User: How does a small protein grip a surface that mixes oily aromatic rings with charged side chains? My target is DNA polymerase III subunit chi from an unclassified Mesosutterella, and I have a 63-residue minibinder.

Target sequence: MQQIDFHFNVGSRLQYACLFVRKVWRMGKSVAVWSSDSARLADFNRRLWAFDDLSFIPHAMAGSKDAQEARVVLSEDPSRLPDSDVLLLLDESVPPGFEQLFERFDRVVDIVSSVPEETAAARARYKIYRKLNCPLKAYDQGSR

Starting binder: MSEKERELLRLAEEIHRATGVKVKWILRPALEEAEEVGEEEAIRRMKRRLRRAREAARRRARR

Predicted starting complex, target first:
């Protein structure tokens, strides 16, 4: 793992995540998406199909028939995520086993809106990231 | 397969022709969308997507 990117003050967490995945997918790269919250992950799956009428970004839940043809794979279980260029985190906490998990990806990306509950949880995650021996970059998206 | 599901399939095939995207990556989300918002609304959204896909294809073909 080369770097952790922390994007904060985004307007809508899941909308920003969709735009981010589209950008990465268009570069020819792969994305693994993790959340322990099955409702959030289902919501993100639906949004990724719908946010842009022309994108049609191939994506699938881990273990599904189509997962091997998709460069974007979603899972509640970090052990089921494929090796990918990017790990996208969409959760309140860091994934279990994160120290070993993060080693499997070139970049780990975290996104938080300015909603107070999200920022409070994100501070705890940021503290964990600061203690890792890897570069951590924070990007303020509030002026965008 | 219902009459409205057949319409979603026809629209997905047209979008495939306009974009090159495999039909399964168009149709599956359309069927999931139909469960969420109803078949009529899903068809309207797919018709919008088809119009936009054809417009984009025409712009690419102007050379």
């Amino acid at each position: 793992m080369q770097q952790i990117d922390f994007h904060f003050n985004v307007g809508s967490r899941l909308q920003y995540a969709c735009l981010f995945v589209r950008k990465v997918w268009r570069m020819g790269k792969s994305v693994a998406v993790w959340s322990s919250d099955s409702a959030r992950l289902a919501d993100f799956n639906r949004r990724l199909w719908a946010f842009d009428d022309l994108s049609f970004i191939p994506h699938a839940m881990a273990g599904s028939k189509d997962a091997q043809e998709a460069r974007v794979v979603l899972s509640e279980d970090p052990s089921r995520l494929p090796d990918s260029d990017v790990l996208l985190l969409l959760d309140e906490s860091v994934p279990p086993g994160f120290e070993q998990l993060f080693e499997r990806f070139d970049r780990v990306v975290d996104i938080v809106s300015s909603v107070p509950e999200e920022t409070a949880a994100a501070r705890a995650r940021y503290k964990i990231y600061r203690k890792l021996n890897c570069p951590l970059k924070a990007y303020d998206q509030g002026s965008r | 397969m219902s009459e409205k599901e057949r319409e979603l399939l026809r629209l997905a095939e047209e979008i495939h022709r306009a974009t090159g995207v495999k039909v399964k990556w168009i149709l599956r989300p359309a069927l999931e969308e139909a469960e969420e918002v109803g078949e009529e609304e899903a068809i309207r959204r797919m018709k919008r997507r088809l119009r936009r896909a054809r417009e984009a294809a025409r712009r690419r073909a102007r050379r």

Model: Burying rings is generally favorable, but burying charges costs energy unless they find partners. This site presents Trp49 and Phe56 alongside the acidic Asp53, Asp66 and Glu69. All structures and outcomes here are computed, not measured.

User: In the starting binder, Lys24 in helix 2 forms salt bridges with target Asp66 and Glu69, while Arg52 in helix 3 pairs with target Asp53 and rests on Leu54. Is K24H with R52N worth pursuing?

Model: No, predicted binding is worse, and the design has no reliable pose. Both replacements are shorter and largely uncharged, which probably weakens the pairing with those acids. Neither change can be blamed individually.

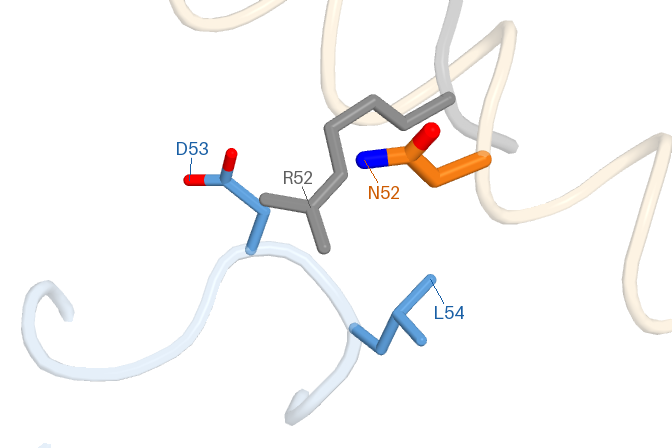
R52N beside target Asp53 and Leu54, with the old side chain gray, the new one orange and target residues blue. Each close-up shows one of several predicted models, with close polar atoms joined by dashes; only those that persist from model to model count as bonds in the text.

User: Binder Pro29, in helix 2, sits against target Trp49. Before I put P29I on the order sheet, does it hurt?

Model: No, it is predicted to be essentially neutral. Ile29 touches both Trp49 and Phe56, and binder Arg28 now meets Trp49. The extra contact brings no clear gain, so the starting design remains the current lead.

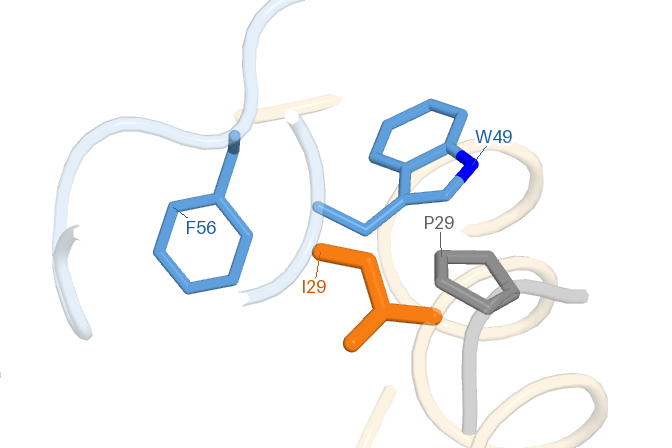
P29I with target Trp49 and Phe56.

User: Binder Trp25, also in helix 2, lies across target Trp49, Pro58, Asp66 and Glu69. Does W25S hurt binding?

Model: Yes, the model predicts weaker binding and cannot place the binder with confidence. Serine's small polar side chain probably leaves bare much of the surface that the indole ring covers.

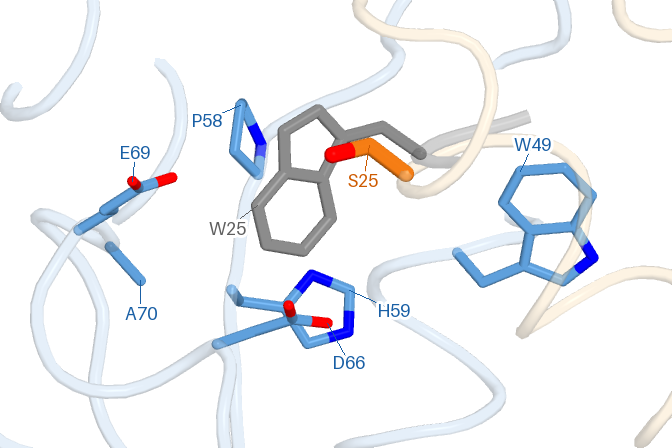
W25S with target Trp49, Pro58, His59, Asp66, Glu69 and Ala70.

User: Explain what K24G with R48E does. Binder Lys24 bridges to target Asp66 and Glu69, and binder Arg48, in helix 3, to Asp53.

Model: The pair greatly impairs predicted binding, leaving no dependable pose. Glycine removes a positive charge and may loosen the helix, while glutamate would set a negative charge near Asp53. Either or both could be responsible.

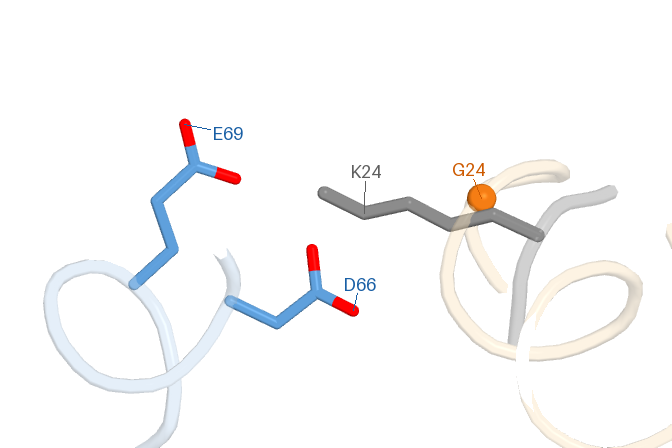
K24G near target Asp66 and Glu69.

User: Binder Glu32, in helix 2, only grazes target Asn45 and Trp49. Claim: E32Y and the current lead bind about equally. True or false?

Model: True, according to the prediction. Tyr32 settles against target Arg46, a reasonable partner for an aromatic ring, but this peripheral contact seems to add little. The change is not kept.

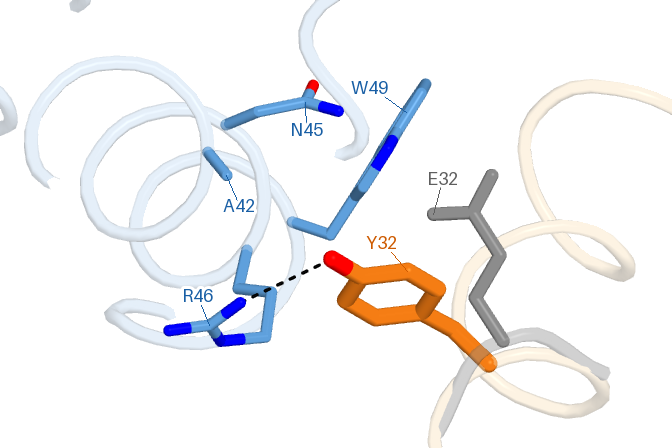
E32Y with target Ala42, Asn45, Arg46 and Trp49.

User: Back to binder Trp25 and its contacts with target Trp49, Pro58, Asp66 and Glu69. Is W25I worth pursuing?

Model: No, it is expected to bind worse, and its placement is uncertain. Since serine and isoleucine both fall short, being hydrophobic is apparently not enough. The position probably needs the breadth of a flat ring.

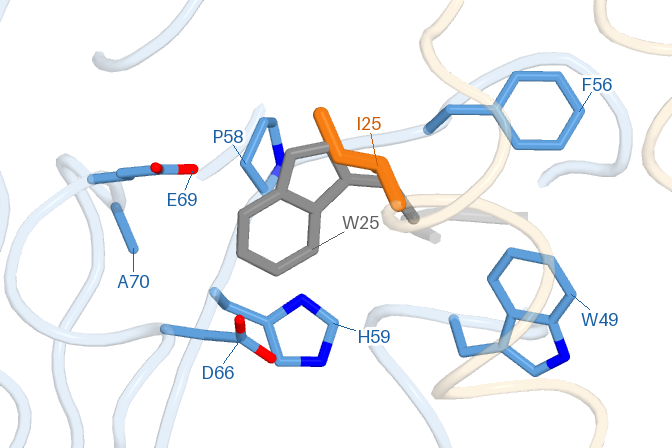
W25I with target Trp49, Phe56, Pro58, His59, Asp66, Glu69 and Ala70.

User: Binder Lys24 rests against target Asp66 and pairs with both it and Glu69. Would ordering K24R cost me any binding?

Model: No, it actually helps in the prediction, and this design becomes the current lead. Arg24 keeps both salt bridges, though it no longer packs against Asp66. Its broad guanidinium group may span two carboxylates better than lysine's single amine.

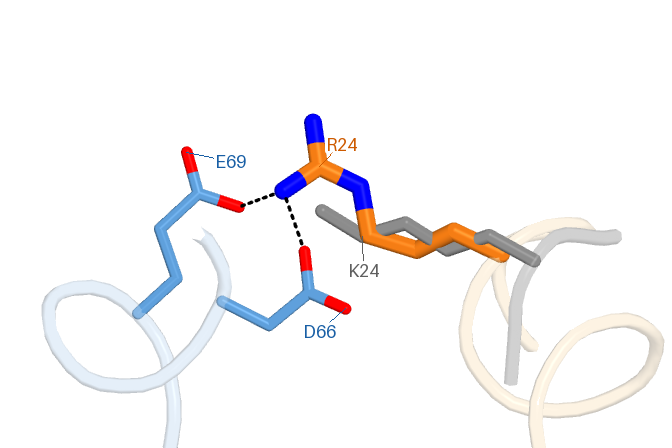
K24R with target Asp66 and Glu69.

User: In the current lead, the binder's loop residue Lys22 only brushes target Glu69, and Leu27 in helix 2 makes no lasting target contact. Does K22R with L27I hurt?

Model: No, predicted binding improves, so both join K24R in the current lead. Arg22 forms a salt bridge with Glu69, while Ile27 still has no steady partner on the target. The bridge is a plausible cause, but an effect of Ile27 on the binder's fold cannot be excluded.

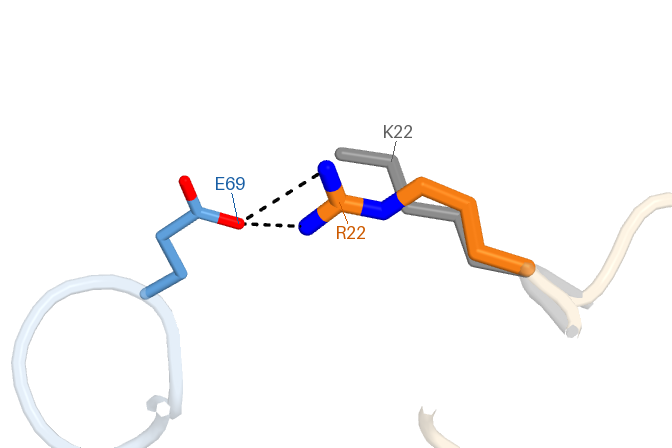
K22R with target Glu69.

User: Binder Ile15, in helix 1, leans on target Phe56. Explain what I15L does.

Model: It leaves computed binding about unchanged and is not adopted. Leu15 still meets Phe56, and binder Arg49 gains a hydrogen bond to the backbone of target Trp49. Either of these similarly sized hydrocarbons seems to suit the ring.

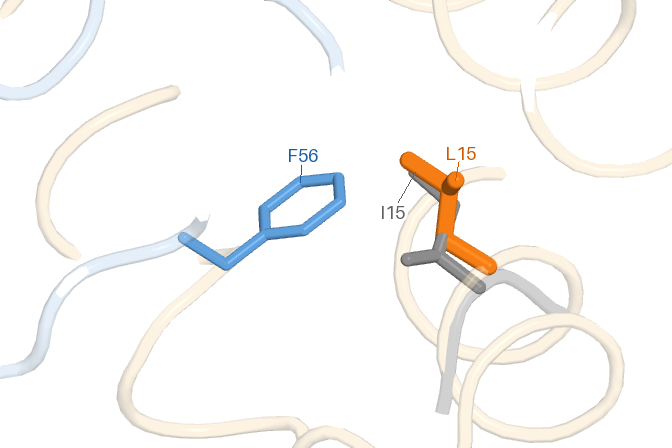
I15L with target Phe56.

User: Binder Val21, in the loop, also touches target Phe56. True or false: V21I binds about as well as the current lead?

Model: False; it is predicted to bind worse. Ile21 still touches Phe56, so the contacts do not explain the loss. The extra carbon may crowd a snug spot.

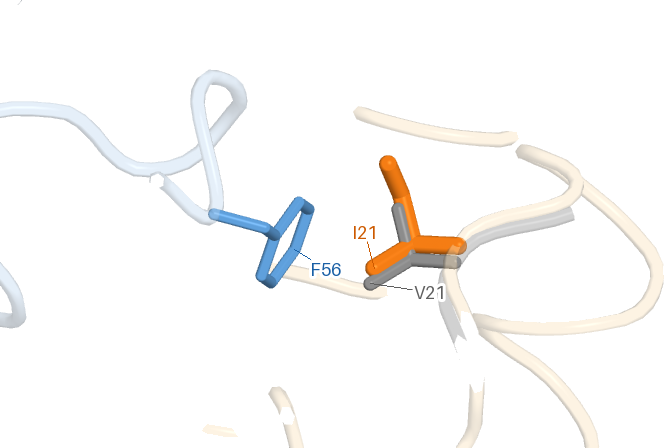
V21I with target Phe56.

User: In helix 3, binder Arg48 and Arg49 both pair with target Asp53, and Arg49 also lies against target Trp49 and Phe56. Is R48N with R49N worth pursuing?

Model: No, predicted binding is far worse, with no trustworthy pose. Short, neutral asparagines cannot form salt bridges and offer little hydrocarbon to the rings. That probably matters, though each change's share is unknown.

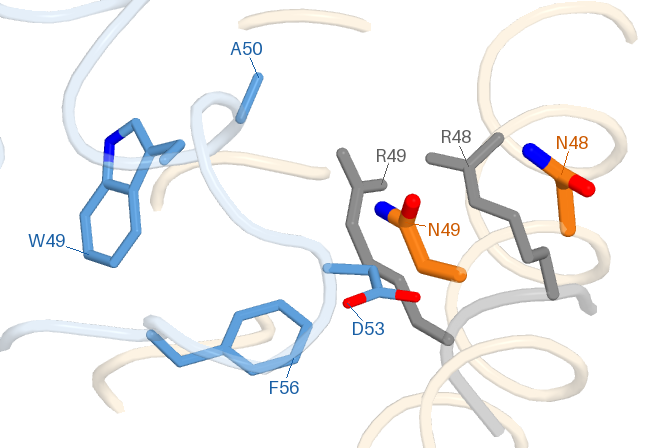
R48N and R49N with target Trp49, Ala50, Asp53 and Phe56.

User: Binder Ala53, in helix 3, makes only glancing contact with target Leu54. Before I order A53G, does it hurt?

Model: Yes, binding suffers badly in the model. Gly53 skims target Asp53 and Leu54, and the interface shifts. Binder Thr19, Ile26 and Ala30 gain contacts with target Leu54, Phe56 and Trp49, respectively. However, binder Arg48 loses its salt bridge to Asp53, Glu36 leaves target Arg46, and Arg49 leaves target Trp49. Glycine's flexibility may unsettle the helix that presents those arginines.

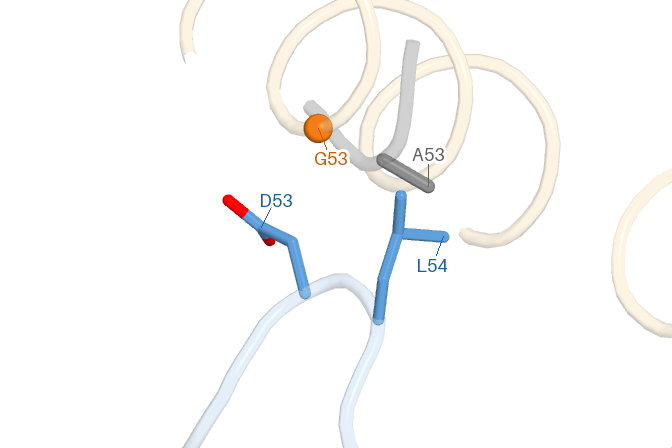
A53G with target Asp53 and Leu54, the old binder superimposed on the new pose.

User: Binder Pro29 still rests on target Trp49. Does P29W hurt binding?

Model: Yes, the predicted loss is large. Trp29 reaches target Trp49 and Phe56, and binder Arg24, Trp25 and Ile26 gain packing against Glu69, Trp49 and Phe56, respectively. But binder Glu33 and Met46 both lose Trp49, including Glu33's hydrogen bond. Isoleucine is tolerated here, so the likely problem is bulk that displaces neighbors.

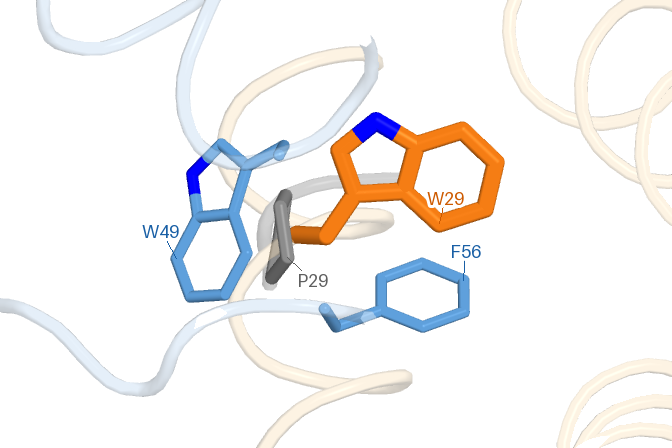
P29W with target Trp49 and Phe56.

User: Explain what I15E does, given that binder Ile15 contacts target Phe56.

Model: It severely impairs predicted binding, and no convincing pose emerges. Whereas leucine preserves the nonpolar contact, glutamate would press a charge against the ring, probably giving up water without gaining a partner.

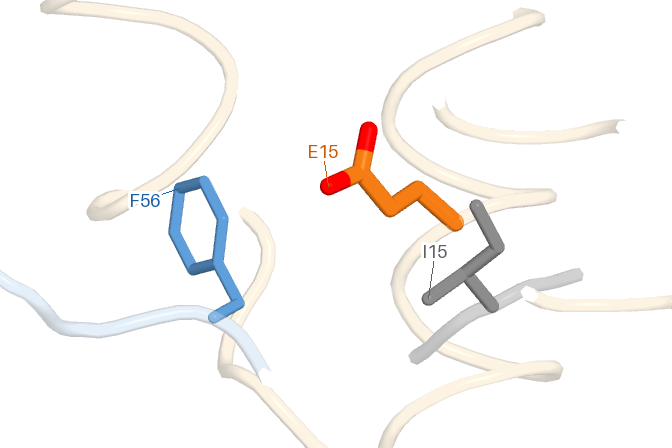
I15E with target Phe56.

User: Binder Arg49 pairs with target Asp53 and lies against target Trp49 and Phe56. Claim: R49K and the current lead bind about equally. True or false?

Model: False; it is predicted to bind far better and becomes the current lead. Lys49 retains those contacts and adds a hydrogen bond to the backbone of target Trp49. Its slimmer tip may fit better between the rings and the acid. The bond alone may not explain the gain, since arginine makes one too in the neutral I15L design.

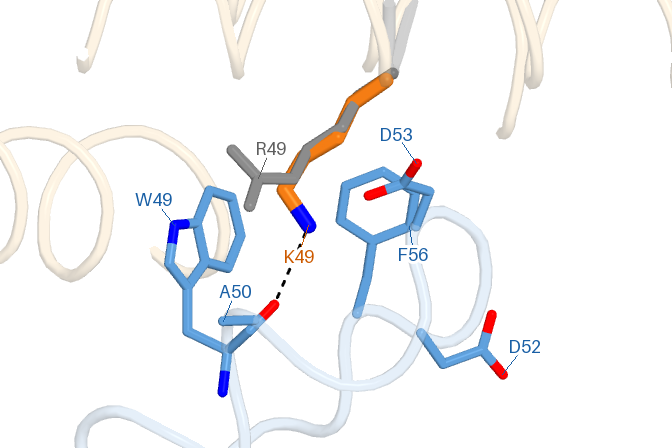
R49K with target Trp49, Ala50, Asp52, Asp53 and Phe56.

User: Binder Ala30, in helix 2, scarcely reaches target Trp49, while binder Arg48 pairs with target Asp53. Is A30L with R48L worth pursuing?

Model: No, it is expected to bind far worse, and its pose is unresolved. Leu48 cannot form the salt bridge, and Leu30 may crowd Trp49. Every design replacing Arg48 fares much worse, but each carries another change, so its role remains an inference.

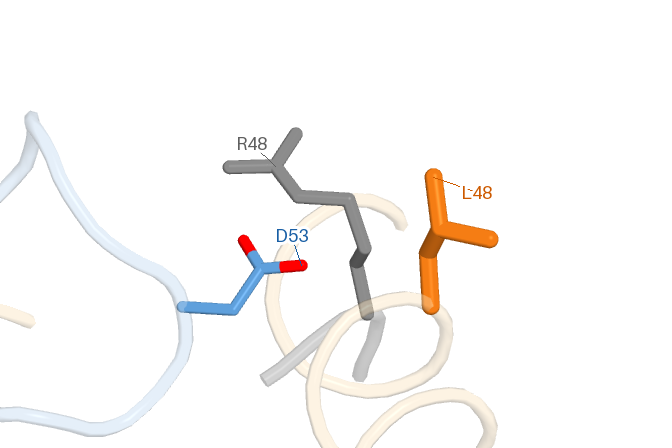
R48L with target Asp53.

User: Which design is best overall?

Model: The one carrying K22R, K24R, L27I and R49K. Its predicted binding is far better than the starting design's, and its interface is modelled with confidence.

Final binder: MSEKERELLRLAEEIHRATGVRVRWIIRPALEEAEEVGEEEAIRRMKRKLRRAREAARRRARR

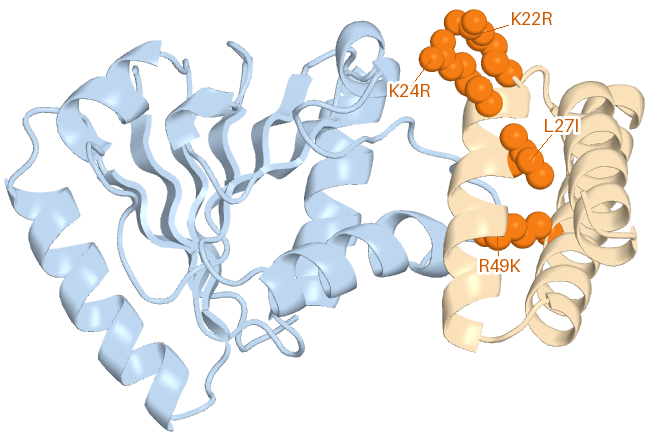
The final complex, with the target pale blue, the binder pale orange and side chains that differ from the start as orange spheres.

User: So what does this target want from a binder?

Model: The predictions favor positive charges facing its acids. Binder Arg24 spans target Asp66 and Glu69, flanked by Arg22 at Glu69 and Arg28 at Asp66. Binder Arg48, Lys49 and Arg52 surround target Asp53. The choice of cation depends on the spot: arginine is preferred at 24 and lysine at 49.

They also favor closely fitted nonpolar side chains on the binder: isoleucine or leucine at 15 and valine at 21 against target Phe56, tryptophan at 25 over target Pro58, and proline or isoleucine at 29 against target Trp49. Binder Glu33 and Met46 also hold Trp49, while Glu36 pairs with target Arg46.

They argue against stripping positive charges from those clusters, putting an acid at binder position 15, shrinking 25, enlarging 21, placing a bulky ring at 29, or introducing glycine at 53. Added contacts alone do not reliably improve predicted binding, especially when existing ones are lost.